# Reading a nanobody interface with a Shewanella acetyltransferase

A protein surface that mixes oily, polar and charged groups poses a chemical problem: burying the oily parts releases water favorably, but burying their polar neighbors is costly unless they find new partners. The target here, a GNAT family N-acetyltransferase from Shewanella, offers such a surface across its helices, strands and loops.

Target sequence: MLTLIPYQKAYAQDVANLCHLAIQSISEAIYSADEKFAWSFAPRSPYHWHKRLSKSQAWLVVDSAKSISGKPVCCGVINVETRFDSQGYIDSLYVAPNYQKRGIAKQLYQALELWARQQKFAELTVDASKVSKPLFEAQGFKLRHRSYQEKRGVIIMGYYMNKPLS

Starting nanobody: EVQLVESGGGVVQPGGSLRLSCAASGFTLSKYYMYWYRQAAGIERELIASIGTAGTTRYVDSVKGRFTISRDNSENTMYLQMNSLRAEDTGLYYCATLFILEGVFFWVWGQGTLVTVSS

Computed backbone of the complex, before any changes:
């Protein structure tokens, strides 16, 4: 049973592992081995992800049919920045490799959008990867330009996209 | 049965060198990102180096230029060449990898090999 929950500190290590493995699993036809390694060469610390997610609004999807030590398995994560100077920027969206193509990314995004509308955000923005771009297009985002992020000396190409909420 | 076994630890003087080995069994080492971690007394394990599937390497600043990670795919073994050793390099050294199986993450760790740098 896939269940949407708000982010909790107890999941910080799970998110760190999930994000790293999601990047590692991307087809080399989409991003090269060197691009993926530059993007994520190891799981970040749980402190890194806790700080990043607690300073934003974040959601998880968990699988309550599977548990490790009484804690449901974490399947995906999304967050949105909430500070006035970056409000509505979708920072991270990752789904665990074995849970992809089950609508989890859509479920995560829809919870974020509902919350952002309740908070009266004017728009949502994202630097989508080649992998996530189709999701955001299907959710009504428009491509504005390509984006180029430098990670550890390697340029990672993606797509800057936005969706007005009003 | 997936297993990692470290070896090559020992006692050296500051400025000395050691070469650690990490022998893998039950899986093909070159198909996974592989890591070296170390743990000093009273401190959490810390990542020190990683090697990707294409052979690209990354080091934390404290060991960059002194340590070199490598692998021998025919021997299914990863290595850590440690040069210019310092007292702060003393600790247990672990090799590791991270698997995902049916949505469950699990780390495979070796038993650790002790490196002591003392005058």

Residues are numbered sequentially along each chain, without an antibody numbering scheme. Every structure and change in binding described here is a prediction rather than a measurement. Each mutant is made from and compared with the baseline, the best design so far.

## CDR1 and CDR2 around the target's Phe37 and Phe41

What does Y35D do in CDR1? The binder's Tyr35 hydrogen-bonds to the target's His20 and rests against Ala42 and Pro43.

Prediction: The mutant scores far below the baseline and is dropped. No reliable bound arrangement emerges. Aspartate probably gives up the ring's packing while bringing a charge to a largely nonpolar spot.

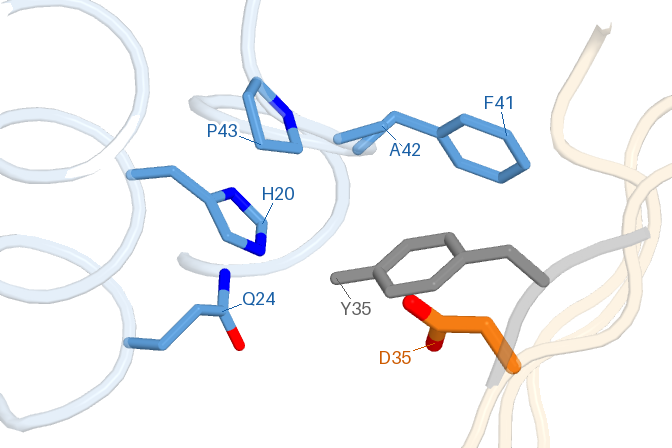
Y35D near the target's His20, Ala42 and Pro43, with the old side chain gray, the new one orange and target residues blue. The close-ups each come from a single predicted structure, whose polar contacts are dashed; the description keeps to bonds found in a majority of the models.

How does R58Y fare in CDR2, where the binder's Arg58 lies against the target's Phe37, Phe41 and Arg152?

Prediction: It ranks far higher and becomes the baseline. Tyr58 has the same neighbors, so the contacts alone do not explain the gain. A ring plausibly suits the phenylalanines better, and it removes a positive charge from beside Arg152.

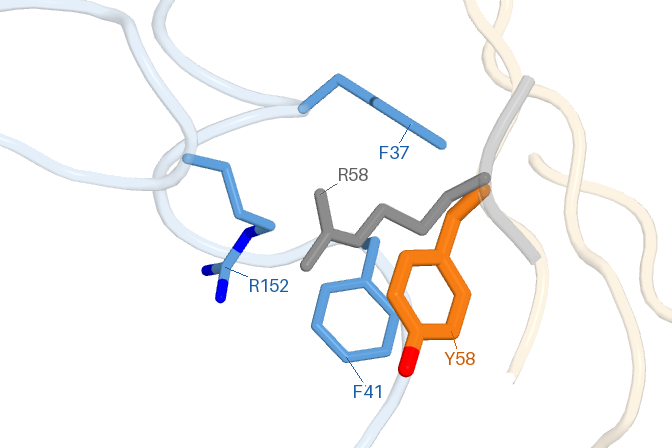
R58Y beside the target's Phe37, Phe41 and Arg152.

Nearby, the binder's Thr56 hydrogen-bonds to the target's Asp34 and touches Phe37. What follows from lengthening it with T56Q?

Prediction: The mutation is predicted to boost binding and is carried forward. Gln56 keeps those contacts, packs against the target's Ala33 and Asp34, and hydrogen-bonds to the Ala33 backbone. Its longer reach may be responsible, although the binder's Trp107 also gains a hydrogen bond to the target's Asn17.

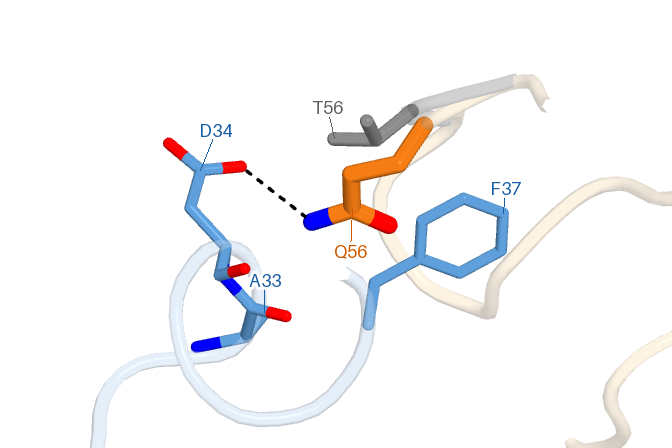
T56Q with the target's Ala33, Asp34 and Phe37.

What about S50F, also in CDR2? The binder's Ser50 forms a hydrogen bond with the backbone of the target's Phe41.

Prediction: This mutant ranks far lower, so serine stays. The complex cannot be modelled with confidence. Phenylalanine lacks the hydroxyl and is probably too bulky to sit so close to the target's backbone.

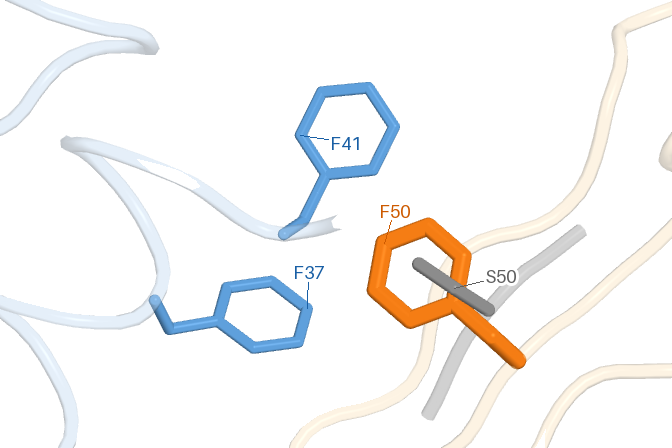
S50F next to the target's Phe37 and Phe41.

In CDR1, the binder's Tyr33 lies across the target's His20, Gln24 and Phe37. How does Y33S, with a hydroxyl but no ring, compare?

Prediction: It scores below the baseline and is set aside. Ser33 only grazes Gln24, which suggests that it is too short to cover the surface that tyrosine spans.

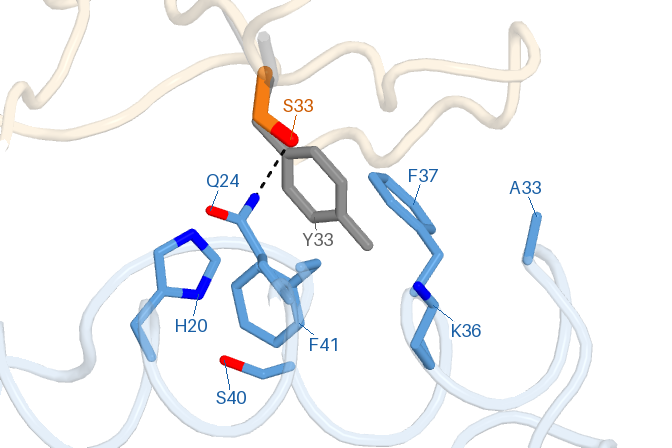
Y33S among the target's His20, Gln24 and Phe37.

## CDR3 near the target's Lys66 and Asn98

The binder's Gly103 just brushes the target's Val73, Asn98 and Tyr99. What happens when G103D puts a charge there?

Prediction: Computed binding is essentially unchanged, and glycine remains. Asp103 forms a salt bridge with the target's Lys66, touches Asn98 and hydrogen-bonds to it through its own backbone. The binder's Phe105 also reaches the target's Pro97, but the binder's Glu102 loses its backbone hydrogen bond to Lys66. That loss, and the cost of stripping water from a charge, may offset the gains.

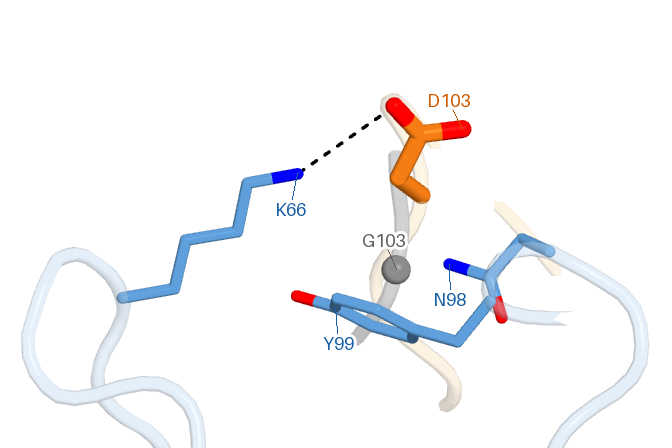
G103D with the target's Lys66, Asn98 and Tyr99.

What is the effect of I100L, which moves a side-chain branch? The binder's Ile100 sits against the target's Leu21 and Asn98.

Prediction: The mutant ranks about level with the baseline, which keeps isoleucine. Leu100 leans on the target's Pro97 instead, apparently exchanging one patch of packing for another of similar value.

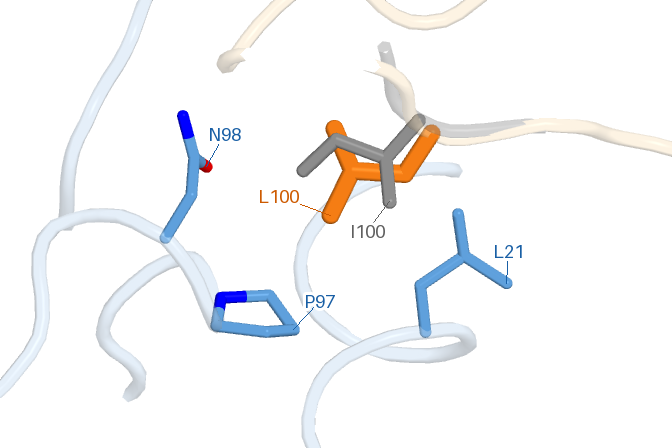
I100L near the target's Leu21, Pro97 and Asn98.

## CDR1 and CDR2 along the target's helices

The binder's Gln56 hydrogen-bonds to the target's Asp34 and the backbone of Ala33, and packs against both and Phe37. Where does Q56H rank?

Prediction: It ranks lower, and glutamine is retained. His56 still bonds to Asp34 and touches Asp34 and Phe37, but no longer engages Ala33. Elsewhere, the binder's Tyr33 picks up the target's Phe41, while the binder's Trp107 loses its bond to the target's Asn17. The rigid ring probably cannot match the reach of glutamine's flexible amide.

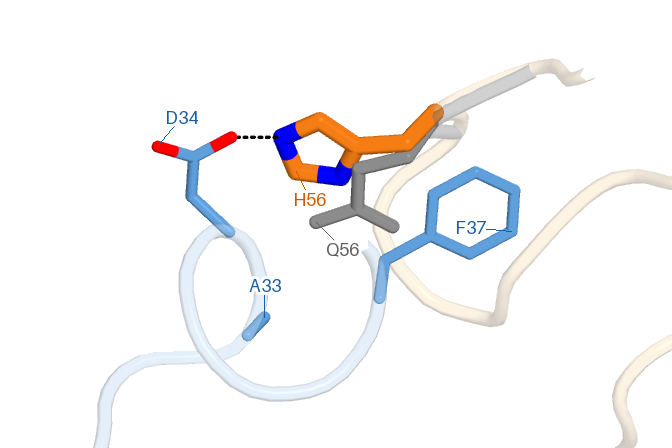
Q56H beside the target's Ala33, Asp34 and Phe37.

What does Y33P do, putting proline where the binder's tyrosine meets the target's His20, Gln24 and Phe37?

Prediction: It is predicted to diminish binding greatly and is not kept. Like serine, Pro33 makes only glancing contact with Gln24. The larger penalty may arise because proline also constrains the CDR1 backbone and removes its amide hydrogen.

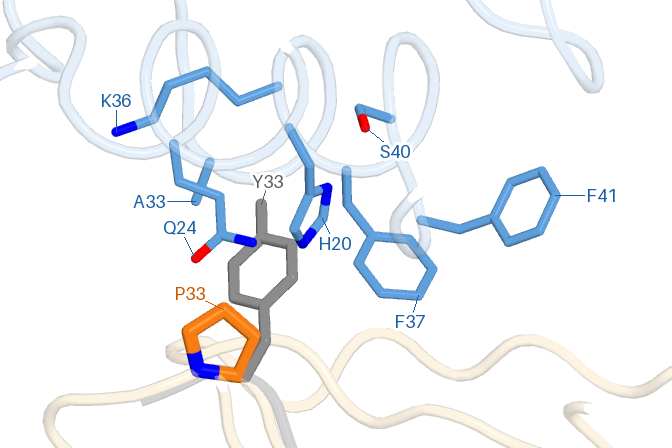
Y33P with the target's His20, Gln24 and Phe37.

In CDR2, the binder's Gly52 lies just within reach of the target's Phe37. How does adding a ring through G52F turn out?

Prediction: The mutant scores far below the baseline, leaving glycine in place. There is no trustworthy bound structure to inspect. The position may lack room for a ring, or the loop may depend on glycine's backbone freedom.

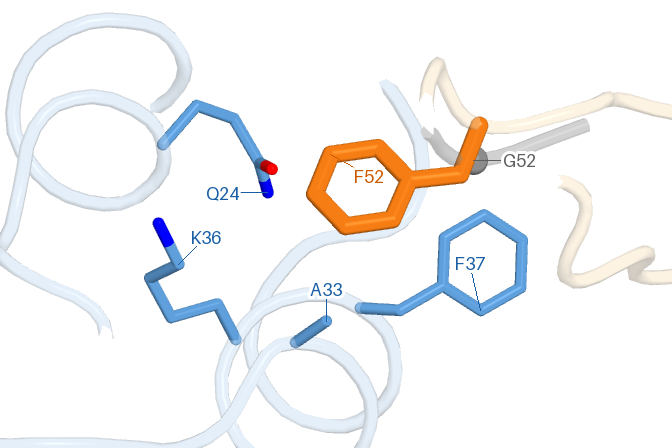
G52F near the target's Gln24, Ala33, Lys36 and Phe37.

Y35F removes only a hydroxyl from the binder's Tyr35, which bonds to the target's His20 and covers Ala42 and Pro43. What does that do?

Prediction: The two designs score about the same, and tyrosine stays. Phe35 keeps the packing without the hydrogen bond, while the binder's Tyr33 gains a bond to the target's Phe37 backbone and contact with Phe41. Set beside Y35D, this suggests that the ring matters more than the hydroxyl, though Tyr33 may be compensating.

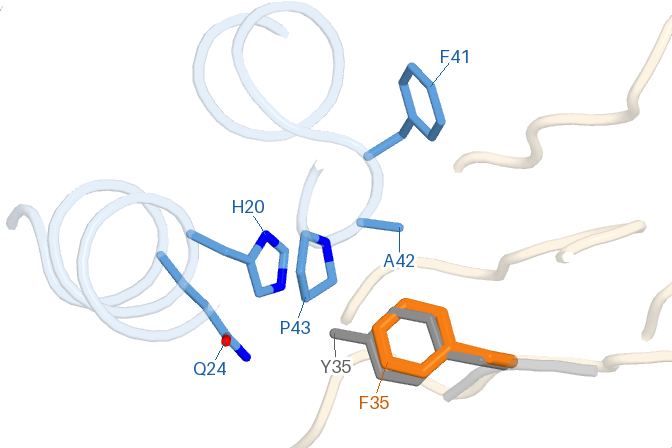
Y35F beside the target's His20, Ala42 and Pro43.

## CDR3 on the target's Leu18 and Leu21

The binder's Phe105 rests on the target's helix at Asn17, Leu18 and Leu21. How does the smaller, branched side chain of F105I fare?

Prediction: It scores above the baseline and takes its place. Ile105 keeps the leucines and leaves Asn17, while the binder's Leu98 gains contact with the target's Pro43. A compact aliphatic group may fit the leucines better and let the neighboring loop residues settle.

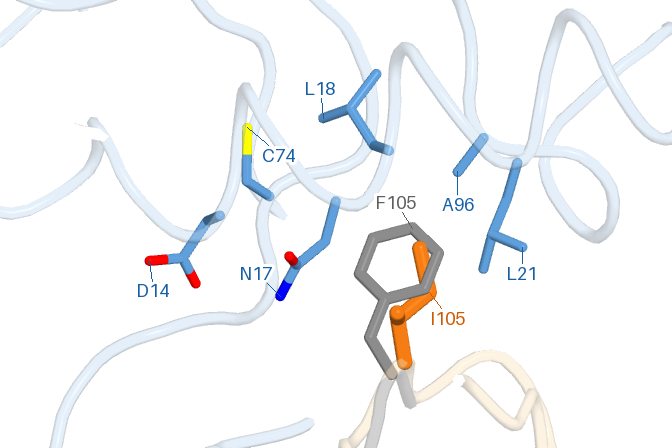
F105I against the target's Asn17, Leu18 and Leu21.

With the binder's Ile105 now against the target's Leu18 and Leu21, what comes of I105E?

Prediction: The mutation is predicted to diminish binding, so isoleucine remains. Glu105 touches the target's Asn17 and hydrogen-bonds to the Leu18 backbone, but sits near the target's negatively charged Asp14. The binder's Leu98 and Ile100 lose contact with the target's Pro43 and Asn98, respectively. Repulsion and lost hydrophobic packing likely outweigh the new bond.

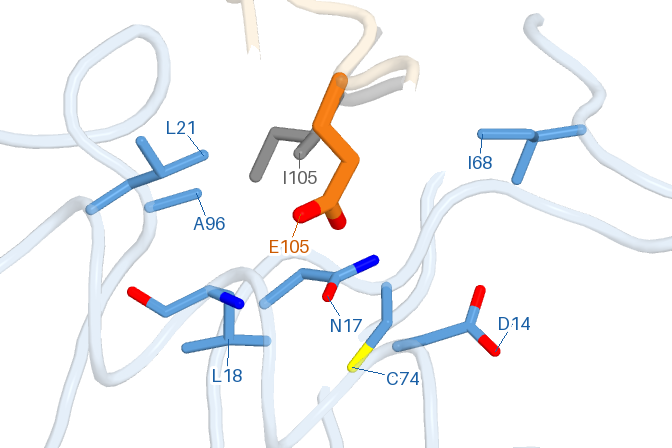
I105E with the target's Asp14, Asn17, Leu18 and Leu21.

## CDR2 beside the target's Phe41

The binder's Tyr58 lies against the target's Phe37 and Phe41. What happens when Y58F takes away its hydroxyl?

Prediction: The ranking hardly moves, and the baseline keeps tyrosine. Phe58 contacts the same phenylalanines along with the target's Arg152. An uncharged aromatic ring therefore seems to account for the advantage over arginine.

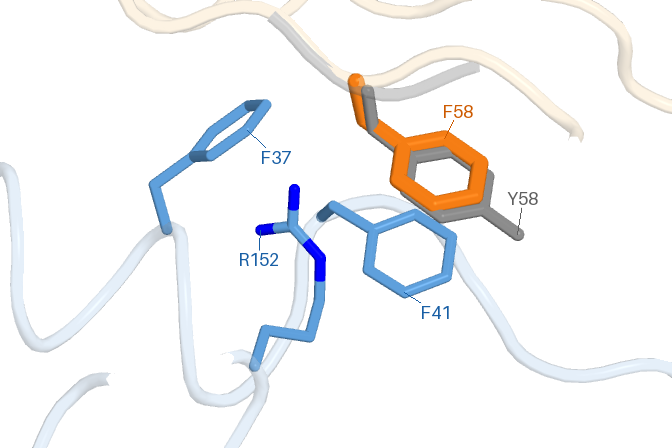
Y58F near the target's Phe37, Phe41 and Arg152.

How does S50D compare, placing a carboxylate where the binder's Ser50 hydrogen-bonds to the backbone of the target's Phe41?

Prediction: It ranks far lower and is discarded. As with S50F, no dependable placement on the target is found. Both replacements are larger than serine and lack its hydroxyl, and aspartate probably adds the cost of burying a charge.

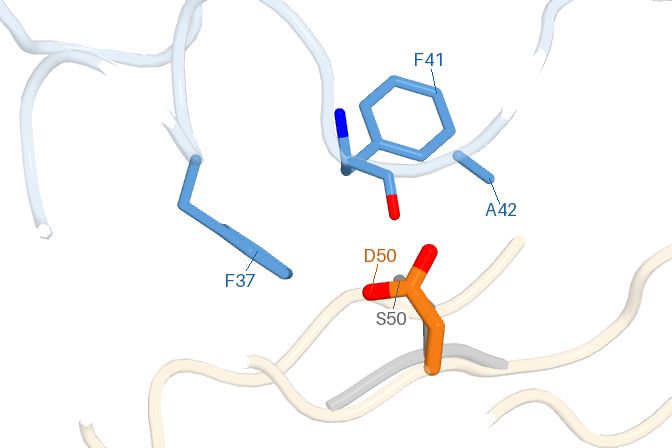
S50D overlaid on the baseline's pose, with the target's Phe37, Phe41 and Ala42.

## The whole interface

The best design overall is R58Y/T56Q/F105I. It ranks far higher than the starting nanobody, and its interface is predicted with confidence.

Final sequence: EVQLVESGGGVVQPGGSLRLSCAASGFTLSKYYMYWYRQAAGIERELIASIGTAGQTYYVDSVKGRFTISRDNSENTMYLQMNSLRAEDTGLYYCATLFILEGVIFWVWGQGTLVTVSS

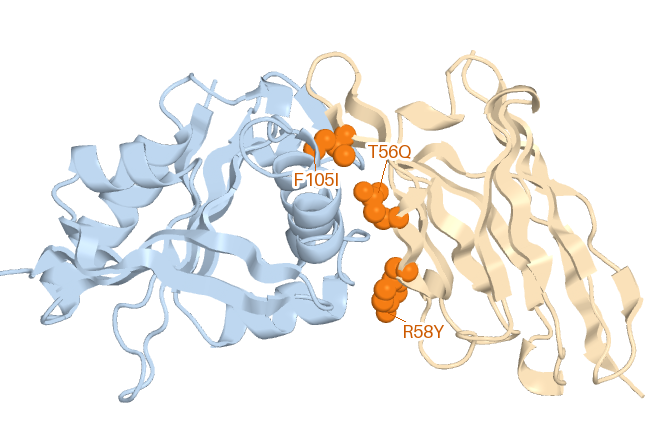
The final complex, with the target pale blue, the binder pale orange and the side chains of R58Y/T56Q/F105I as orange spheres.

The predictions favor a binder that brings aromatic rings to this site: one at position 58 against the target's Phe37 and Phe41, one at 35 over Ala42 and Pro43, and tyrosine at 33 across His20, Gln24 and Phe37. At 35 and 58, phenylalanine serves about as well as tyrosine. Among the polar contacts, they favor a small serine at 50 and a longer glutamine at 56, each able to hydrogen-bond to the target's backbone.

In CDR3, the preferred residue at 105 is isoleucine, facing the target's Leu18 and Leu21. The binder's Leu98, Glu102, Val104 and Trp107, along with framework Leu47, also make contact, though their preferences are untested. Position 100 accepts leucine or isoleucine, and a salt bridge from 103 brings no clear gain.

The predictions argue against acidic side chains at 35, 50 and 105, bulky rings at 50 and 52, histidine at 56, and serine or especially proline at 33.